The target was an Activator of Hsp90 ATPase homologue 1/2-like C-terminal domain-containing protein from Actinomycetota, possibly just one domain of it.

Target sequence: MNDDVCVEREIELEGSAAELWELVATADGWRQWLVDDAAIEIEVGGVGEVVDDTVHRHVRVVQVEPERSLTFHWWEHDDPSSVSEVVIGLVGLPGGGCHRVHIVERPLQPLAFARSTQQSMWEVRACLLALSVHARARV

The starting design was a 63-residue minibinder with three helices: MRRQLERLREKARRAARALRSGNRGSIREERRRFRRQMYRILEENPDNRSEIISRMFAVILSL

The two are predicted to dock like this:
């Protein structure tokens, strides 16, 4: 009935846990791949705002495990029912030079979620994350 | 679709250049341009999404 209403994306990226964590868990990192602009403190209970294209969202950080996992909730400024949970996890691969990044977005009110649209947005963000990692490797 | 992929490759190259520069204005602008082209190609080719994404990852790794 509705258990396929979440978006998942896995991607393997070259980089240390610390390098990838900077992209995943800082406002400056978010500006490179996740959103157009961000003003937020990424710590448990931290709140802030992001802008991506014309969409303004409020963000609340729920859980932080440094270099391992970030969980936050976000919702569109004028639509609190749009709230979803995003979990971003990092798992080290053998050799220590690569990590698997796993992203899950799950709506907290499923009927408001357009899965195909959200999947496309996360695919684009995953490409931008890969670009950010690649650009750092070529300094 | 071939022309769209070539435009996307050029925008990926521009975005990578901006990221290396560290210039926040350039990064924001090139990210928006890449995003818009990605959405356009995915929307215009809904049956080829996996192929398009796979090709873009290959392009990114080759920059």
């Amino acid at each position: 009935m509705n258990d396929d209403v979440c978006v998942e994306r896995e991607i393997e990226l070259e980089g240390s846990a610390a390098e990838l964590w900077e992209l995943v868990a800082t406002a400056d990192g978010w500006r490179q791949w996740l959103v157009d602009d961000a003003a937020i403190e990424i710590e448990v209970g931290g709140v802030g705002e992001v802008v991506d294209d014309t969409v303004h969202r409020h963000v609340r950080v729920v859980q932080v495990e440094p270099e391992r996992s970030l969980t936050f909730h976000w919702w569109e400024h004028d639509d609190p029912s749009s709230v979803s949970e995003v979990v971003i996890g990092l798992v080290g691969l053998p050799g220590g030079g690569c990590h698997r990044v796993h992203i899950v977005e799950r709506p907290l009110q499923p009927l408001a979620f357009a899965r195909s649209t959200q999947q496309s947005m996360w695919e684009v963000r995953a490409c931008l994350l890969a670009l950010s990692v690649h650009a750092r490797a070529r300094v | 679709m071939r022309r769209q992929l070539e435009r996307l490759r050029e925008k990926a190259r521009r975005a990578a250049r901006a990221l290396r520069s560290g210039n926040r204005g350039s990064i924001r602008e090139e990210r928006r341009r890449f995003r818009r082209q990605m959405y356009r190609i995915l929307e215009e080719n809904p049956d080829n999404r996996s192929e398009i994404i796979s090709r873009m990852f290959a392009v990114i790794l080759s920059l």

The site ran along the target's helix from S116 to R138, including the nonpolar V124, C127, L128 and L131. It was flanked by R31 to L34 and the acidic D36, D37, D52 and D53, and by the strand residues R9 and I11. All structures and outcomes here were computed by a prediction model, not measured, and real binding may differ.

## Step 1: R31L and R35N

Introducing R31L and R35N into the binder's second helix greatly decreased its predicted affinity. Both arginines had formed salt bridges with target D36 and D52, and binder R31 had also hydrogen bonded to the backbone of target W33 and L34. The variant could not be placed reliably on the target. Losing positive charge opposite the acidic patch was the likely cause, though neither substitution was tested alone.

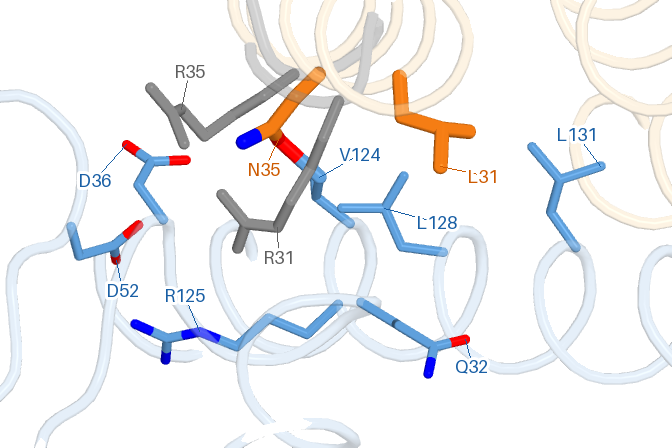
R31L and R35N near target D36, D52 and L128, with old side chains gray, new ones orange and target residues blue. Throughout, dashed lines are the polar contacts of just the one model drawn; only those that persist from model to model count as bonds in the text.

## Step 2: L19Q and R24N

When introduced together, L19Q and R24N severely impaired modelled binding. In the first helix, binder L19 had rested against target Q32, L131, S132 and A135; glutamine kept only A135 and a hydrogen bond to the S132 backbone. Binder R24 had sat near the like-charged target R31, and asparagine found no stable partner. Binder R31 also lost its bonds to the target's W33 and L34 backbone.

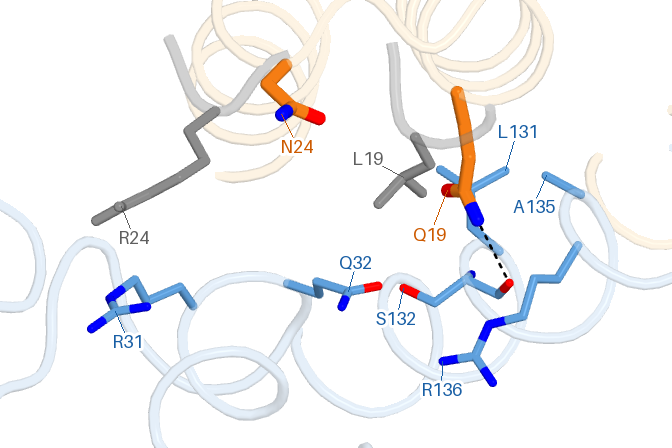
L19Q and R24N near target R31, Q32, S132 and A135.

## Step 3: F34Y

F34Y, applied to the second helix, yielded a looser predicted binder. Phenylalanine had lain against target C127 and L128, whereas tyrosine kept only L128. The added hydroxyl probably suited this nonpolar surface less well.

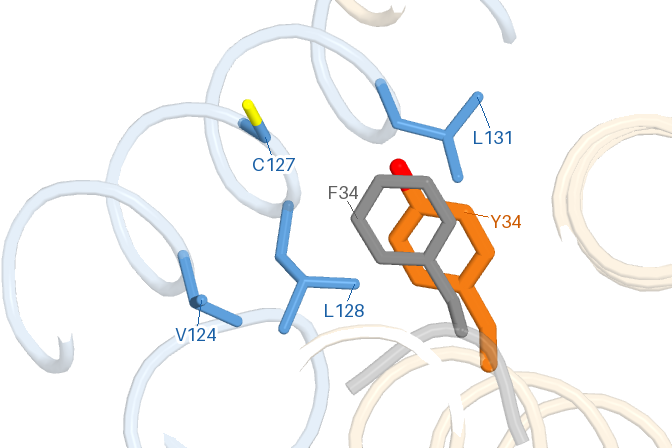
F34Y beside target C127, L128 and L131.

## Step 4: L19E

In the L19E mutant, computed binding was sharply diminished. Glutamate gained a salt bridge with target R136 but gave up target Q32, L131 and S132. As with glutamine in step 2, binder R31 shifted its hydrogen bonds toward target Q32 and S132. A new charge pair apparently could not replace the leucine's fit.

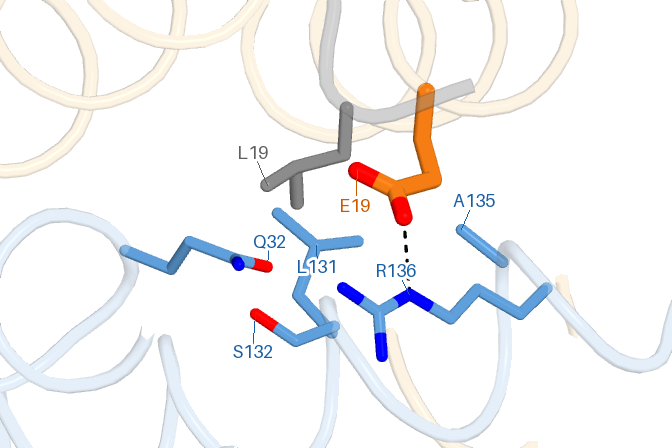
L19E among target Q32, L131, S132, A135 and R136.

## Step 5: A15H

With A15H, the predicted interaction was reinforced. This first-helix alanine had only grazed target L131. Histidine settled against it and hydrogen bonded to the backbone of target Q32, suggesting that it filled spare room while satisfying a polar group. Binder R24 also gained a salt bridge with target D37. This design became the current lead, and A15H was carried forward.

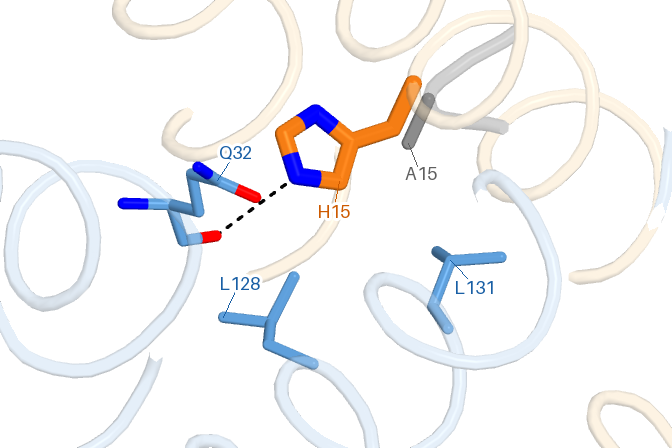
A15H beside target Q32, L128 and L131.

## Step 6: M38F and F57E

Introducing M38F and F57E left expected affinity about level with the current lead, which was kept. Binder F38 met target V124 and C127 as methionine had. In the third helix, E57 traded the ring's contacts with target I11, A126, C127 and A130 for a salt bridge with target R9, close to the like-charged E123. The gains and losses may have balanced.

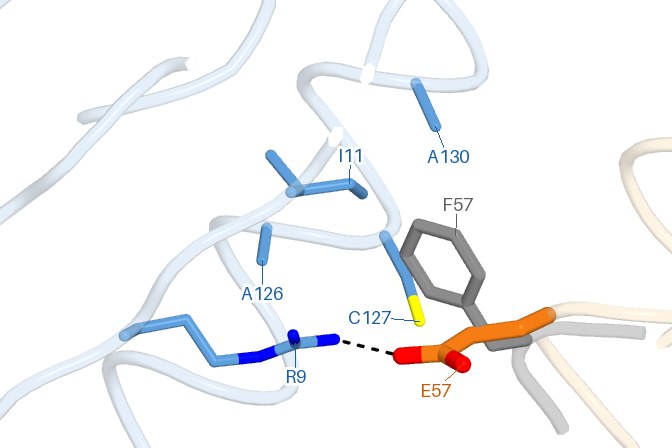
F57E near target R9, I11, A126 and A130.

## Step 7: F34E

When introduced into the current lead, F34E badly impaired predicted binding. The ring had covered target C127, L128 and L131, while glutamate scarcely reached L128. The binder shifted on the target, and its H15 lost the bond to target Q32. A charge was probably costly on so hydrophobic a surface.

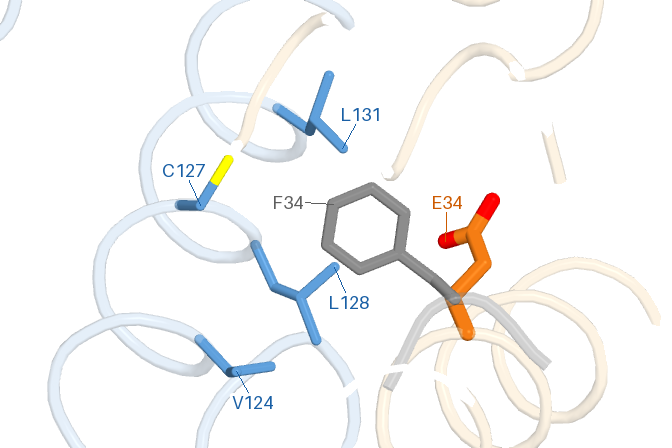
F34E opposite target C127, L128 and L131.

## Step 8: F34Y and M38F

F34Y and M38F, applied together, yielded a binder modelled as roughly equivalent to the current lead and were not kept. Binder Y34 again touched only target L128, while F38 held target V124 and C127. The penalty of step 3 did not recur, but either F38 or the newly present H15 could have masked it.

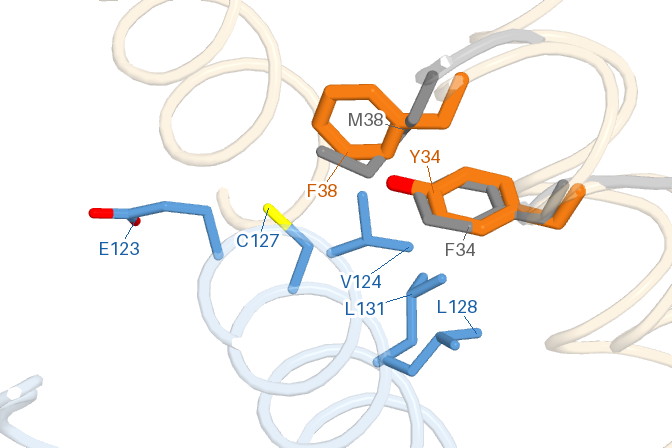
F34Y and M38F near target V124, C127 and L128.

## Step 9: R35K

In the R35K mutant, predicted binding was preserved, and the current lead stood. Lysine kept the salt bridges with target D36, D52 and D53 and the contact with V124. Positive charge on a long side chain seemed sufficient here.

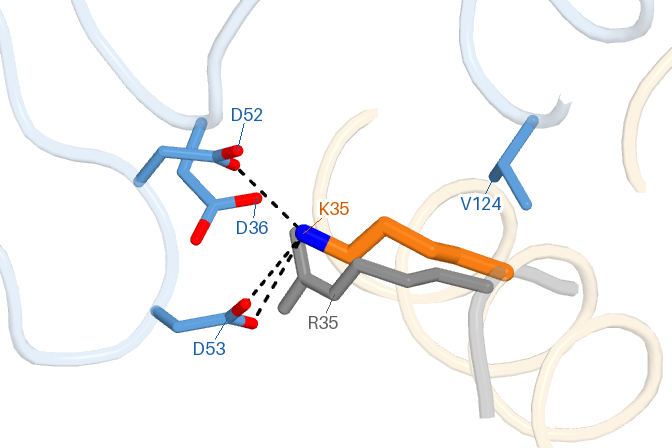
R35K among target D36, D52, D53 and V124.

## Step 10: M38F and S54A

With M38F and S54A, the computed interaction was essentially undisturbed, and neither was kept. Binder F38 again took over methionine's contacts with target V124 and C127. Neither serine nor alanine at binder position 54 engaged the target consistently.

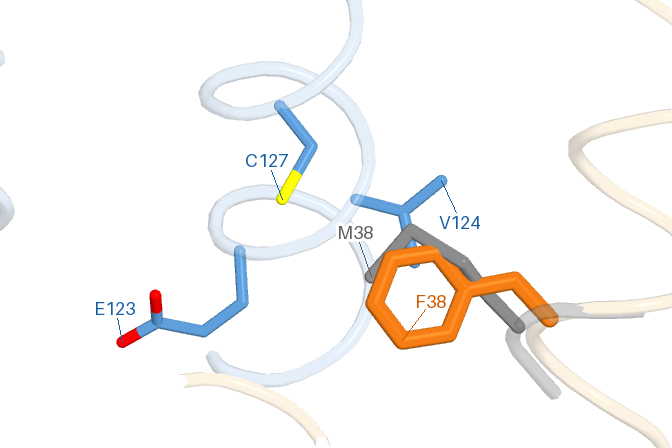
M38F beside target E123, V124 and C127.

## Step 11: I53Y and L63E

Introducing I53Y and L63E decreased predicted affinity. Binder I53 had touched target E123; tyrosine added C127 and a hydrogen bond to target R9. At the binder's C terminus, E63 kept a backbone bond to target R138 but lost leucine's contact with H134. Salt bridges from the second helix to target D36, D37 and D53 also dropped away, so the cost could not be assigned to either substitution.

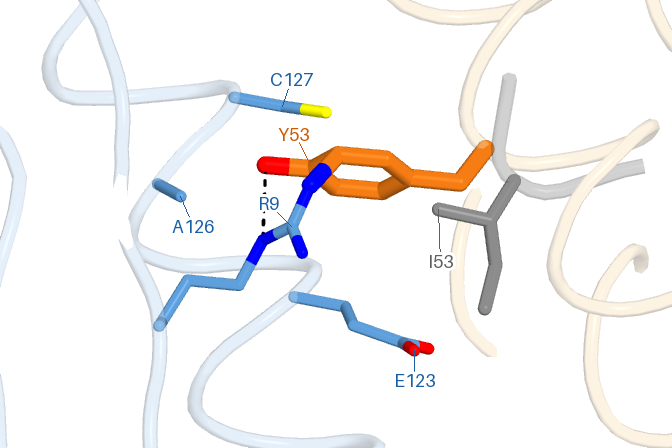
I53Y near target R9, E123 and C127.

## Step 12: L42F

When introduced alone, L42F had no clear effect on modelled binding and was not kept. Leucine in the second helix had just brushed target S120, and the ring leaned on it more fully. Covering this small polar residue apparently added little.

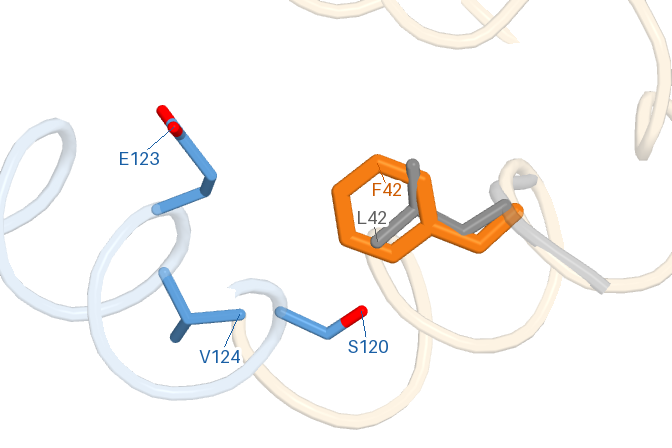
L42F near target S120, E123 and V124.

## Step 13: R20K

R20K, applied to the first helix, yielded a binder predicted to match the current lead, which stayed. Lysine kept the contact with target A135 and also reached V139. Neither residue formed a salt bridge, so their similar aliphatic stems probably made them interchangeable.

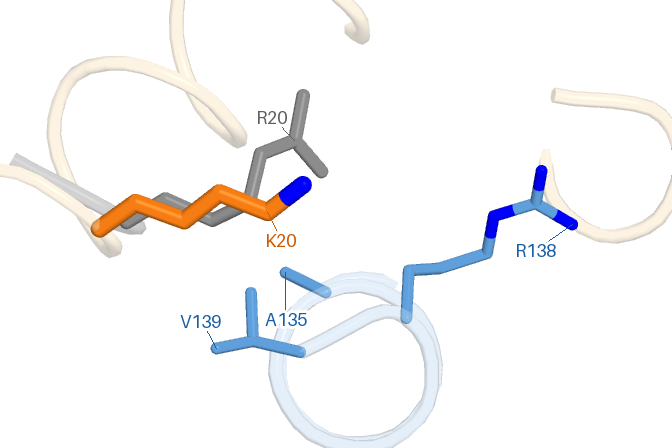
R20K near target A135, R138 and V139.

## Step 14: A12K and L63M

In the mutant carrying A12K and L63M, expected binding was greatly diminished. Binder A12 had sat against target L131, but lysine made no lasting contact, and M63 lost target H134. Binder H15 and L19 both lost their hold on target Q32. Lysine may have pushed the first helix out of place, although it was not tested separately.

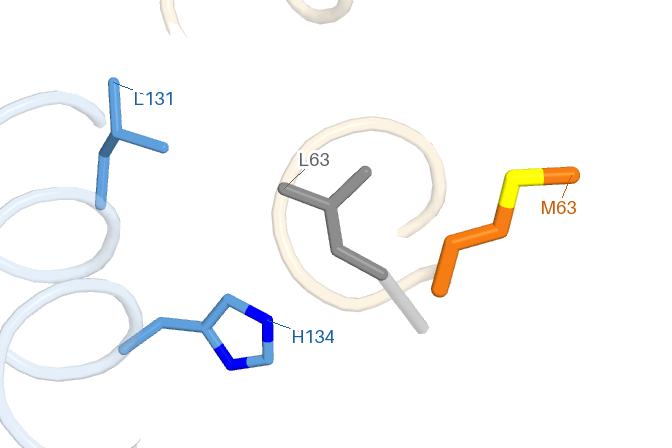
L63M near target L131 and H134.

## Step 15: R24N and I27M

With R24N and I27M in the second helix, the predicted interaction was heavily undermined. Binder R24 had lain along target R31 and paired with D37, while I27 had lightly touched target R31 and Q32. Neither replacement held a contact. Both variants containing R24N fared much worse, hinting that the arginine mattered, but each carried another substitution.

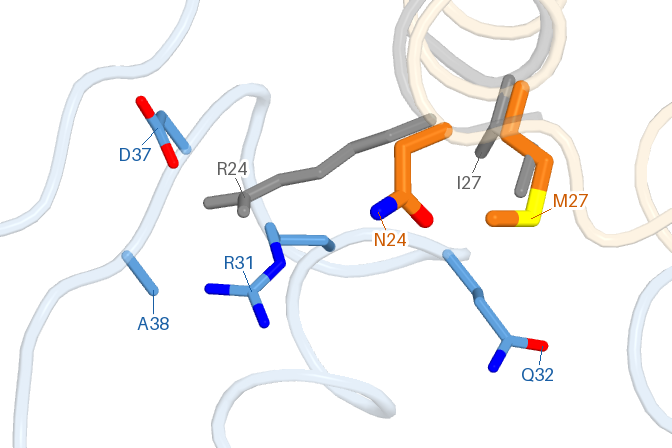
R24N and I27M near target R31, Q32 and D37.

## Step 16: L42F and F57Y

Introducing L42F and F57Y left computed affinity about unchanged, so the current lead remained. Binder F42 reached target S120 and E123. Binder Y57 kept target I11 and A130, lost A126 and C127, and hydrogen bonded to the backbone of target E12. As in step 6, a polar partner may have offset the lost packing.

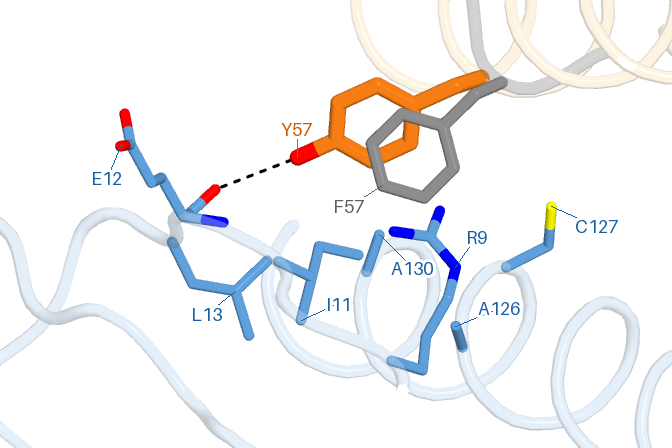
F57Y near target I11, E12, C127 and A130.

## Step 17: I53F and L63I

When introduced together, I53F and L63I had little effect on predicted binding and were not kept. Binder F53 spread beyond target E123 to R9, I11, A126 and C127, while binder F57 lost C127. Binder I63 stayed against target H134. The new ring may partly have taken over its neighbor's surface.

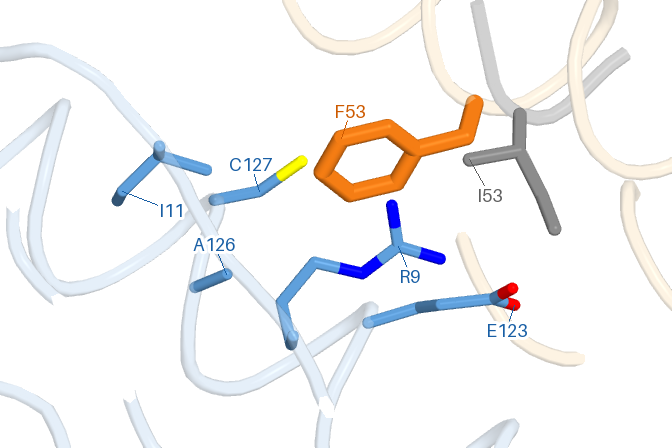
I53F among target R9, I11, E123, A126 and C127.

## Step 18: F34S and I60T

F34S and I60T, applied together, yielded a looser binder in the model. Binder S34 lost target C127 and L131 and hardly met L128. In the third helix, T60 kept target C127 and L131 but lost A130. Both side chains were smaller and more polar, probably leaving the hydrophobic surface less well covered.

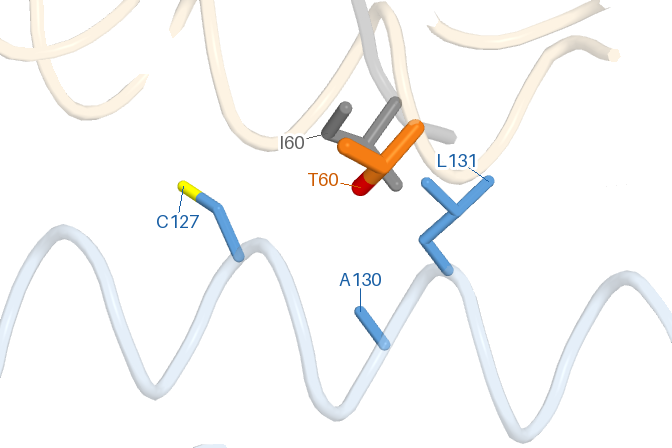
I60T beside target C127, A130 and L131.

## Step 19: Y39L and I53V

In the mutant carrying Y39L and I53V, predicted binding was enhanced. Binder L39 touched target S120, M121 and V124 as tyrosine had, and V53 kept target E123, so their own contacts did not explain the gain. Elsewhere, binder H15 reached target L128, F34 reached V124 and R35 reached M121. The smaller side chains may have let the helices seat more closely, though neither was tested alone. Both were carried forward.

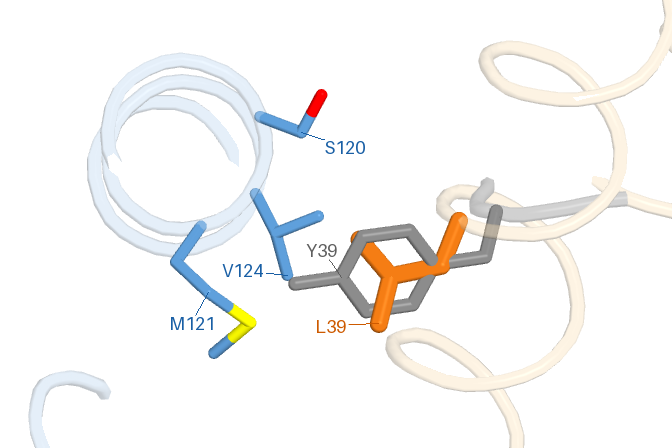
Y39L beside target S120, M121 and V124.

## What the predictions favored

The best design carried A15H, Y39L and I53V. It was predicted to bind far better than the start, with a confidently modelled interface.

Final sequence: MRRQLERLREKARRHARALRSGNRGSIREERRRFRRQMLRILEENPDNRSEIVSRMFAVILSL

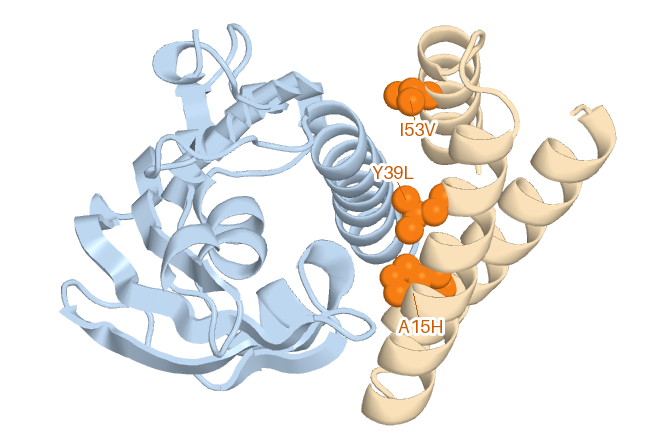
The final complex, with the target pale blue, the binder pale orange and side chains that differ from the start as orange spheres.

The predictions favored hydrophobic cover for the target's V124 to L131 face, supplied by phenylalanine at binder position 34 and nonpolar residues at 38, 39 and 60. Toward target Q32, they favored leucine at binder position 19 and histidine at 15, which combined packing with a backbone hydrogen bond. The acidic patch was met by binder R31, arginine or lysine at 35, and probably R24. Binder positions 20, 42 and 57 were more forgiving, and extra bulk at 42 or 53 brought no predicted gain.

The clearest changes to avoid were glutamate at binder position 19 or 34 and the joint loss of positive charge at 31 and 35. Paired substitutions also cautioned against lysine at 12, asparagine at 24 and small polar residues at 34 and 60.